# Shaping a minibinder against a tetratricopeptide repeat protein

The starting design is an 88-residue minibinder that lays its first and fourth helices against a tetratricopeptide repeat protein from Pseudoalteromonas. All structures and binding outcomes here are computational estimates, and none has been measured.

Target sequence: MKFSHAIINIAIFSDNISDRRFGVLKNHQNGTNRLLRFRMSIEDINKKAKSLIDETWKDNSKWHQNFDEAKSILEQVLHNHTDDELTLINYGTVLCDMGKHQEAAEYFKKAIDQGSNNKHAFYNLGVALMNCSTDENAMFYMKKAKSKQACALTWEAYFDPMGH

Starting binder: MTKEQKQNRFFLIFVFKRTVKRMVKAGVIDEDEKKELISDYKKAIRKVKDVKDQLEVFREFIEELEDEVGSDFIFDIAYDWLEYMEEQ

Computed backbone of the complex, before any changes:
Amino acid sequence: MKFSHAIINIAIFSDNISDRRFGVLKNHQNGTNRLLRFRMSIEDINKKAKSLIDETWKDNSKWHQNFDEAKSILEQVLHNHTDDELTLINYGTVLCDMGKHQEAAEYFKKAIDQGSNNKHAFYNLGVALMNCSTDENAMFYMKKAKSKQACALTWEAYFDPMGH
Amino acid sequence: MTKEQKQNRFFLIFVFKRTVKRMVKAGVIDEDEKKELISDYKKAIRKVKDVKDQLEVFREFIEELEDEVGSDFIFDIAYDWLEYMEEQ
Repeated sequence: MKFSHAIINIAIFSDNISDRRFGVLKNHQNGTNRLLRFRMSIEDINKKAKSLIDETWKDNSKWHQNFDEAKSILEQVLHNHTDDELTLINYGTVLCDMGKHQEAAEYFKKAIDQGSNNKHAFYNLGVALMNCSTDENAMFYMKKAKSKQACALTWEAYFDPMGH
Repeated sequence: MTKEQKQNRFFLIFVFKRTVKRMVKAGVIDEDEKKELISDYKKAIRKVKDVKDQLEVFREFIEELEDEVGSDFIFDIAYDWLEYMEEQ
């Protein structure tokens, strides 16, 4: 099932009362550029997602809230930019860390099929496949990942963190 | 424990569970023996922190199981994973 949550700008507006009820403030000439404050680049959104996930390493009580937020903001990027390599990889990694391994694998494969050489596309596909496929399939991709480089905005998927 | 140490332990627990599942599928142990082996393994690997020691615990358990079962086939992929991890 495909979700398109609120546009990315709306997710960023969560601290403010939503102006959507007041979306027809035609009588007020707003001199402020509120939308400019809330328009994040694809790179900025992926940086935010990574930061949310990194926080859960330091404070496990934020796990559910931060993963839900990361999933939502990346999902909105993919709604409008369905083939963005960075977002495909990070969305897949969020899904993988949430235990949605088969679904995660689809996003990693899409990034790889369109030419990604990012280490985390391959390694994280391996992690997902260990959870939903064979060791041989997983090892194939994890071995390919050894010779590749990651960028600063991607991260390694977890195996089963609850398995400890 | 460092992030690397935790991730390596998670990985080695996961591979061990898969190895023991293959033993059940091959009919060499039952489900109760599987649960006992996984419990014993988790206790052992959680006593060490260094990646080198974690790999040694994994190796020792796999080698003991292989000696007891007398078949290399079931354990081939476990040794392949161990080799992969030792090259990291």

On binder helix 1, Phe11 and Phe14 rest against target Phe159, while Arg18 and Arg22 form salt bridges with target Asp135. On helix 4, Trp81 lies among target Met130, Met139 and Met142 and hydrogen-bonds to Asp135, and binder Tyr84 covers target Met142, Lys143 and Lys146.

Each trial mutates the baseline, the best design so far. Mutated residues always belong to the binder, and the residues they touch belong to the target.

## Trial 1

Aspartate 80 to tryptophan enlarges a residue resting on target Met139, and glutamate 87 to alanine changes the salt-bridge partner of Lys146. The pair is predicted to be very damaging. Trp80 reaches Met142 and Lys143 too, but Ala87 has no lasting contact, and binder Arg22 and Trp81 lose their bonds to target Asp135. The added packing probably cannot repay the lost polar interactions.

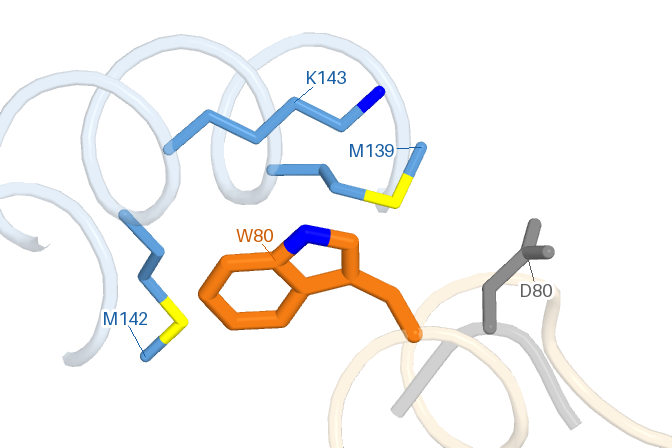
Aspartate 80 to tryptophan near target Met139, Met142 and Lys143, with the old binder overlaid on the new pose (old side chain gray, new orange, target blue). Throughout, dashed lines are the polar contacts of just the one model drawn; a bond that most other predictions lack is treated as absent in the text.

## Trial 2

Arginine 9 to asparagine alters a position without a stable partner, and phenylalanine 11 to methionine replaces a ring on target Phe159. This variant is predicted to bind far more weakly. Met11 touches Phe159 and Tyr123, while binder Trp81 loses target Asp135 and Ala138. The rigid ring may help seat both helices.

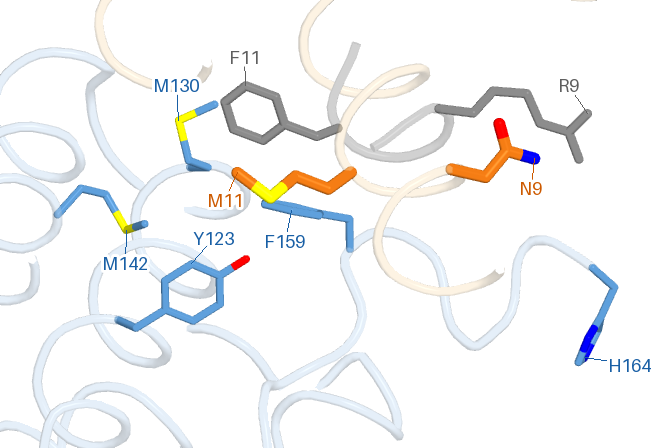
Phenylalanine 11 to methionine and arginine 9 to asparagine, with target Tyr123, Met130 and Phe159.

## Trial 3

Lysine 6, which grazes target Trp57, changes to phenylalanine. Arginine 18, which pairs with Asp135 and hydrogen-bonds to the Met130 and Ser133 backbones, changes to lysine. The mutations are predicted to be advantageous, and both enter the baseline. Lys18 keeps the salt bridge and the bond to Met130, while Phe6 only brushes Trp57. These contacts do not explain the gain.

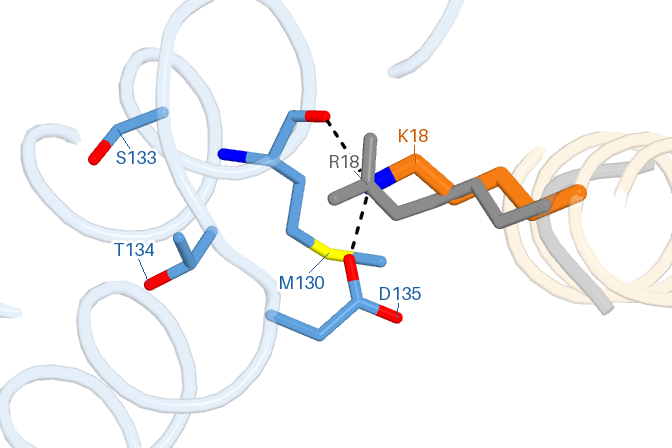
Arginine 18 to lysine beside target Met130, Ser133 and Asp135.

## Trial 4

Glutamine 7, now against target Trp57, changes to isoleucine, and phenylalanine 14, against Met130, Asn131 and Phe159, to tyrosine. Predicted binding is much weaker. The variant cannot be placed reliably on the target, so there are no new contacts to interpret and neither mutation can be singled out.

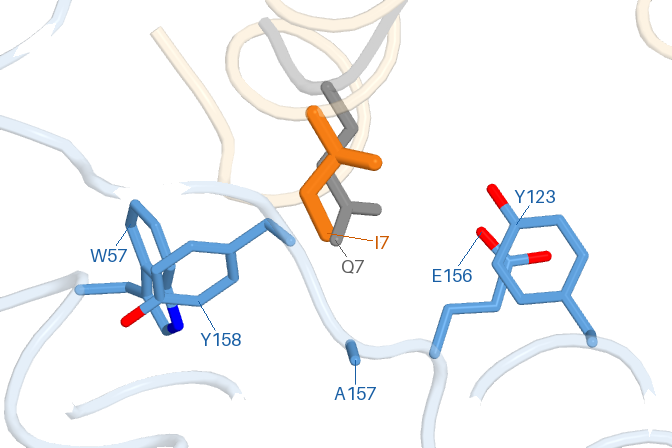
Glutamine 7 to isoleucine, with target Trp57, Glu156 and Tyr158.

## Trial 5

Phenylalanine 14 to tyrosine returns, now with valine 15 to leucine at a position skimming target Met130. The combination is predicted to be highly damaging. Tyr14 hydrogen-bonds to Asn131 and the Met130 backbone but leaves Phe159, and Leu15 remains marginal. Binder Tyr84 loses its backbone bond to target Lys146. Both Tyr14 variants fare badly, suggesting that the hydroxyl fits poorly despite finding partners.

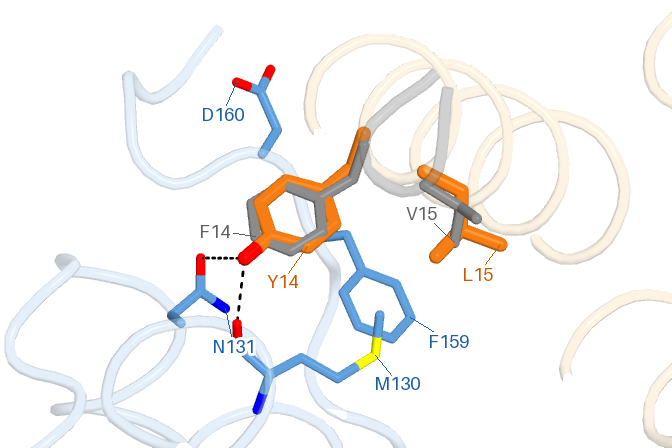
Phenylalanine 14 to tyrosine and valine 15 to leucine near target Met130, Asn131 and Phe159.

## Trial 6

Phenylalanine 10 to serine replaces a ring on target Tyr158, and phenylalanine 14 to leucine replaces the one on Met130, Asn131 and Phe159. The design is predicted to bind more tightly and becomes the baseline. Ser10 makes only glancing contacts, and Leu14 rests on Met130. Binder Gln7 gains a hydrogen bond to target Glu156, and binder Lys18 settles against Met130. Smaller side chains may let helix 1 sit more snugly.

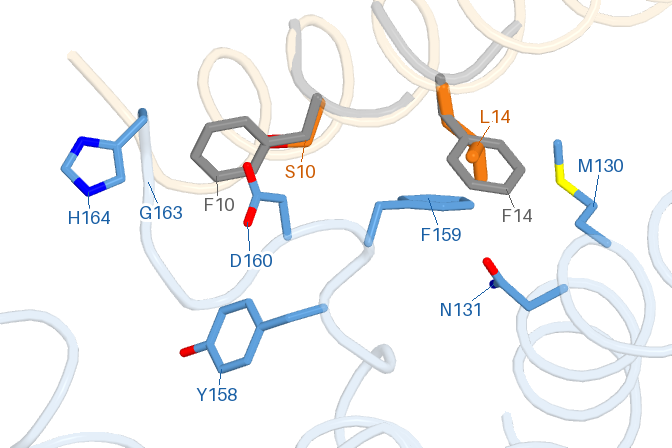
Phenylalanine 14 to leucine and phenylalanine 10 to serine, with target Met130, Tyr158 and Phe159.

## Trial 7

Phenylalanine 6, now resting on target Trp57, changes to alanine, and glutamate 87, now scarcely reaching Lys146, to threonine. The pair is predicted to be tolerated, with little change, and the baseline stays. Ala6 still meets Trp57, and the Thr87 backbone bonds to Lys146. Neither original side chain seems essential in this setting.

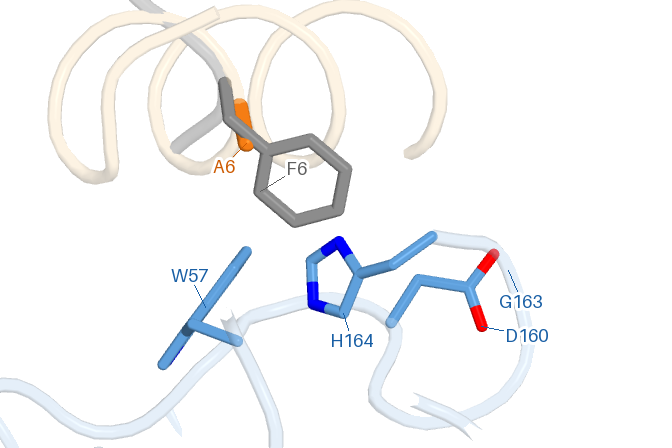
Phenylalanine 6 to alanine near target Trp57, Asp160 and His164.

## Trial 8

Phenylalanine 11, on target Met130 and Phe159, changes to methionine, as does tryptophan 81, which spans the target's methionine patch and bonds to Asp135. Weaker binding is predicted. The binder shifts, with Met11 keeping only Phe159 and Met81 only Met139 and Met142. Flexible chains probably fill this surface less well than rings, and methionine cannot replace the indole's hydrogen bond.

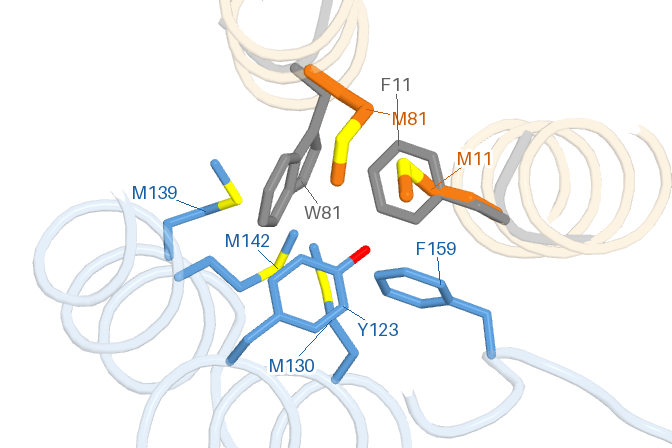
Tryptophan 81 and phenylalanine 11 to methionine near target Met139, Met142 and Phe159, with the old binder overlaid on the new pose.

## Trial 9

Valine 15 to phenylalanine enlarges a residue at the edge of target Met130, and lysine 18 to asparagine changes the partner of Asp135. The prediction is that they are damaging. Phe15 lies against both target residues and Asn18 hydrogen-bonds to both, but the salt bridge from position 18 is gone, and binder Trp81 loses Asp135. A new bridge from binder Arg22 apparently does not compensate.

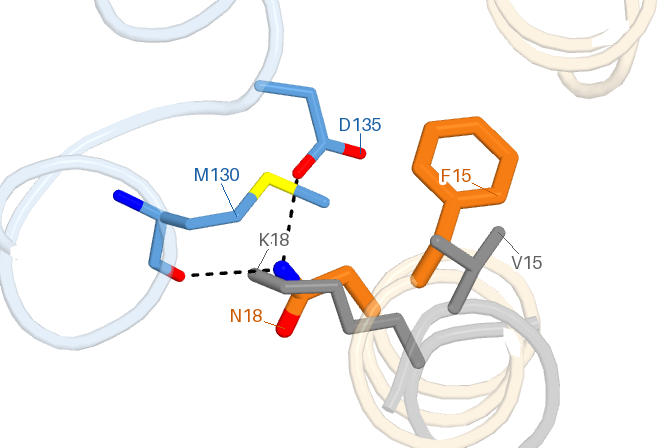
Lysine 18 to asparagine and valine 15 to phenylalanine beside target Met130 and Asp135.

## Trial 10

Arginine 9, still without a stable partner, changes to lysine, and tyrosine 84, across target Met142, Lys143 and Lys146, to glutamine. The modelled loss of binding is large. Lys9 finds no partner either. Gln84 keeps Lys143 and a backbone bond to Lys146 but gives up the remaining packing, which makes the missing ring the likelier cause.

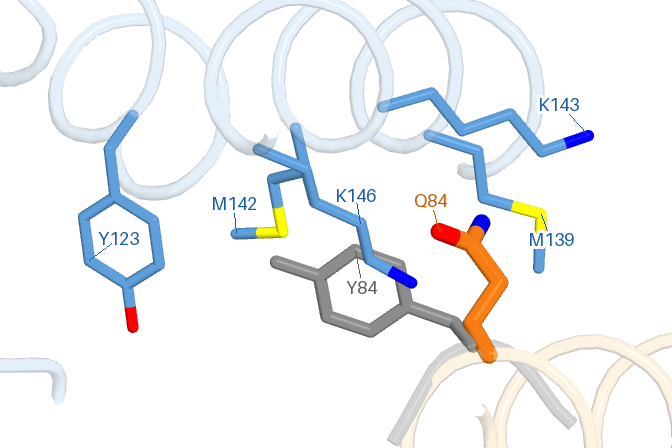
Tyrosine 84 to glutamine, with target Met142, Lys143 and Lys146.

## Trial 11

Glutamine 7 to glutamate alters a residue that touches target Tyr158 and hydrogen-bonds to Glu156 and the Ala157 backbone. Tyrosine 84 to histidine changes the ring over Met142 and the two lysines. Together they are predicted to be severely damaging. Glu7 loses both hydrogen bonds, and His84 trades Lys143 for Met139. Glutamate lacks the amide's donor group and may repel Glu156, although the smaller ring could also contribute.

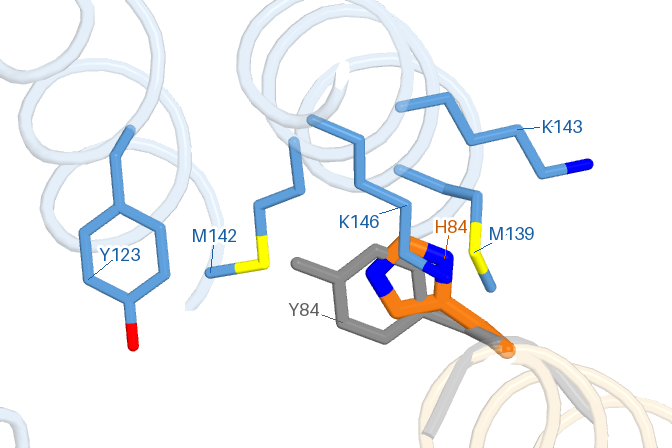
Tyrosine 84 to histidine among target Met139, Met142, Lys143 and Lys146.

## Trial 12

Phenylalanine 11 to methionine accompanies leucine 14 to glutamate; both old residues lean on target Met130. The result is predicted to bind much more weakly. Both positions leave Met130, with Met11 moving to Met142 and Glu14 to Phe159, and binder Lys18 loses its salt bridge. Placing a carboxylate against this nonpolar surface is probably costly.

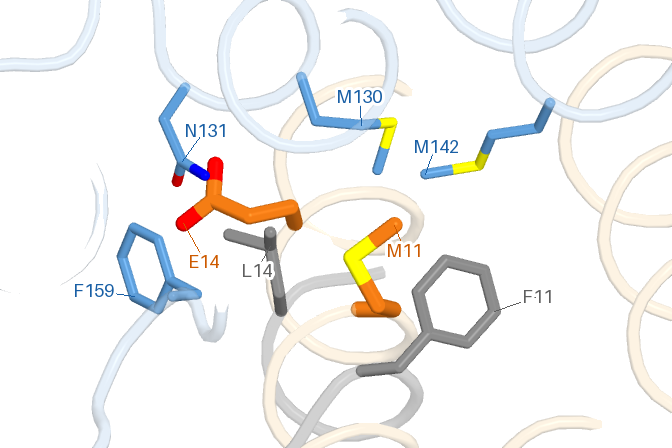
Leucine 14 to glutamate and phenylalanine 11 to methionine near target Met130, Met142 and Phe159.

## Trial 13

Glutamine 7 to asparagine shortens the amide that meets target Glu156, Ala157 and Tyr158. Methionine 85 to phenylalanine alters a position with no persistent contact. Tighter binding is predicted, and both mutations join the baseline. Asn7 keeps the earlier contacts, adds packing against Phe159 and bonds to its backbone, while binder Phe11 gains target Met142. Phe85 has no stable partner, so the shorter amide's fit to the loop is a plausible, though not isolated, cause.

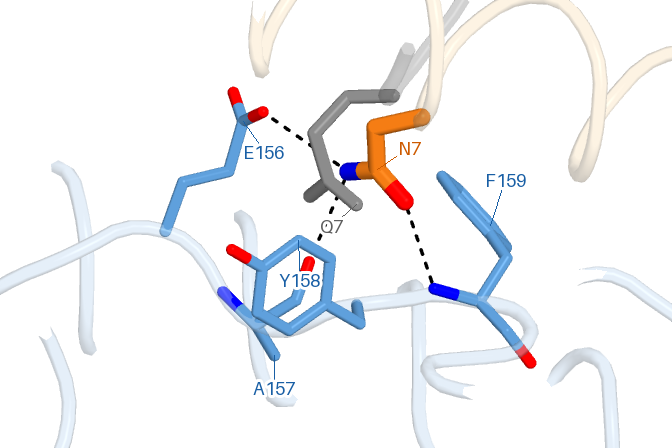
Glutamine 7 to asparagine beside target Glu156, Ala157, Tyr158 and Phe159.

## Trial 14

Phenylalanine 6, which now contacts target Trp57, Tyr158, Pro161 and Gly163, changes to leucine. Tyrosine 84, over Met142 and the lysines, changes to serine. This design is predicted to bind more weakly. Leu6 retains only Trp57, Ser84 misses Met142, and binder Asn7 loses target Glu156. Reduced coverage at either end of the interface could account for this.

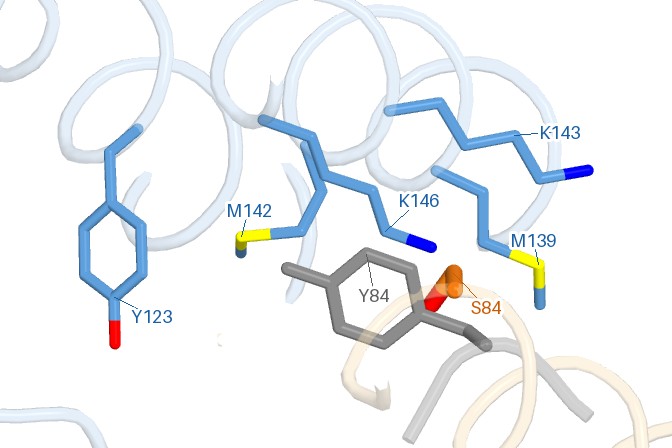
Tyrosine 84 to serine, with target Met139, Met142 and Lys143.

## Trial 15

The same two rings change again, phenylalanine 6 to lysine and tyrosine 84 to phenylalanine. The predicted effect is very damaging. Phe84 preserves the tyrosine's contacts and adds target Met139, whereas Lys6 leaves the loop and hardly reaches Trp57. That points toward lysine 6, though a role for the missing hydroxyl cannot be excluded.

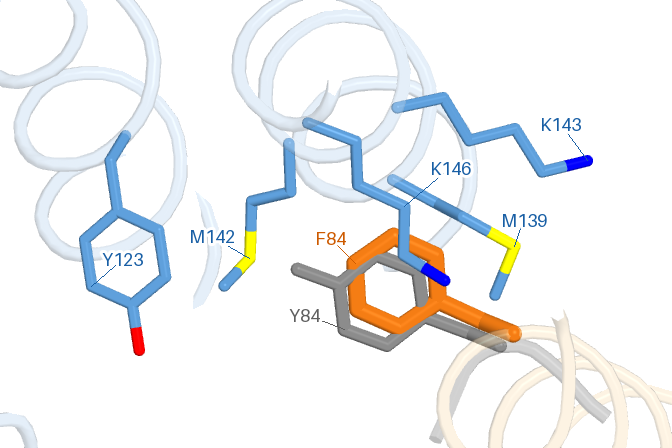
Tyrosine 84 to phenylalanine near target Met139, Met142 and Lys146.

## Trial 16

Lysine 3, which pairs with target Asp54 and lies on Trp57, changes to histidine, and aspartate 80, on Met139, to phenylalanine. Far weaker binding is expected. His3 exchanges the salt bridge for bonds to Tyr158 and the Glu156 backbone, and Phe80 adds Lys143. As in trial 1, binder Trp81 loses its bond to target Asp135, suggesting that a ring at position 80 disturbs its neighbour.

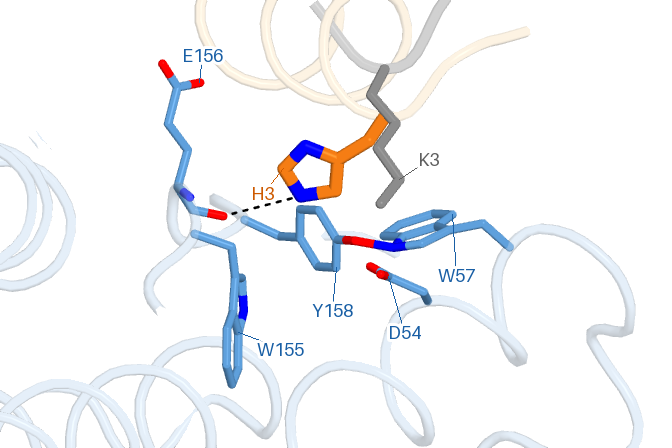
Lysine 3 to histidine, with target Asp54, Trp57, Glu156 and Tyr158.

## Trial 17

Threonine 2, lightly touching target Trp57, changes to arginine, and phenylalanine 11, on Met130, Met142 and Phe159, to asparagine. These mutations are predicted to be highly damaging. The binder moves, Arg2 finds no lasting partner, Asn11 keeps only Phe159, and binder Asn7 loses its bonds to the target backbone. A small polar residue at 11 probably cannot span the hydrophobic patch.

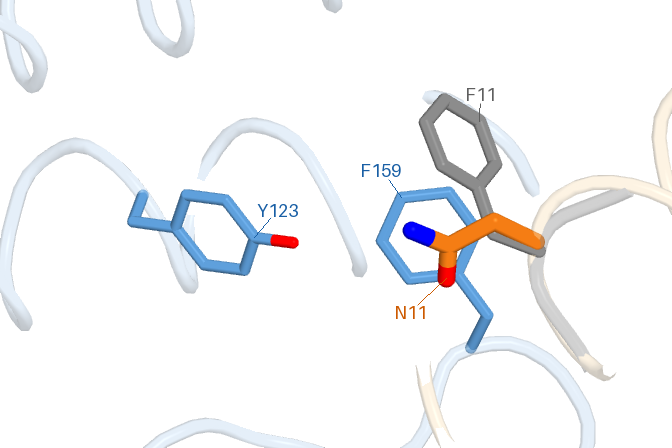
Phenylalanine 11 to asparagine near target Tyr123 and Phe159, with the old binder overlaid on the new pose.

## What the target wants from a binder

The best design comes from trial 13. It carries lysine 6 to phenylalanine, glutamine 7 to asparagine, phenylalanine 10 to serine, phenylalanine 14 to leucine, arginine 18 to lysine and methionine 85 to phenylalanine. Its interface is confidently modelled, and it is predicted to bind far more tightly than the start.

Final binder: MTKEQFNNRSFLILVFKKTVKRMVKAGVIDEDEKKELISDYKKAIRKVKDVKDQLEVFREFIEELEDEVGSDFIFDIAYDWLEYFEEQ

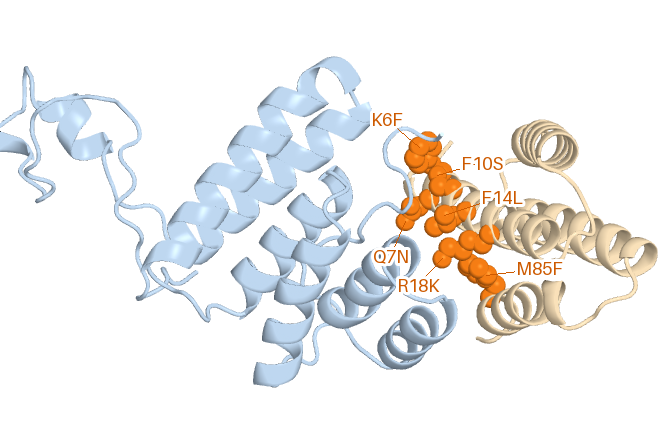
The final complex, with the target pale blue, the binder pale orange and side chains that differ from the start as orange spheres.

Because mutations come in pairs, preferences at single positions remain inferences. The predictions favor a hydrophobic centre, with binder Phe11, Trp81 and Tyr84 and the smaller Leu14 covering the target's methionines and Phe159, and a small residue at binder position 10.

Around that centre, they favor well-placed polar groups: binder Lys18 and the Trp81 indole for target Asp135, the short amide of binder Asn7 for the target loop from Glu156 to Phe159, and binder Lys3 for target Asp54. Binder position 6 appears to suit a nonpolar residue beside target Trp57.

In the binder, the predictions argue against removing the rings at 11 or 81, replacing Tyr84, or neutralizing position 18. They also disfavor tyrosine or glutamate at 14, lysine at 6, glutamate at 7 and bulky aromatics at 80, even where these make new contacts.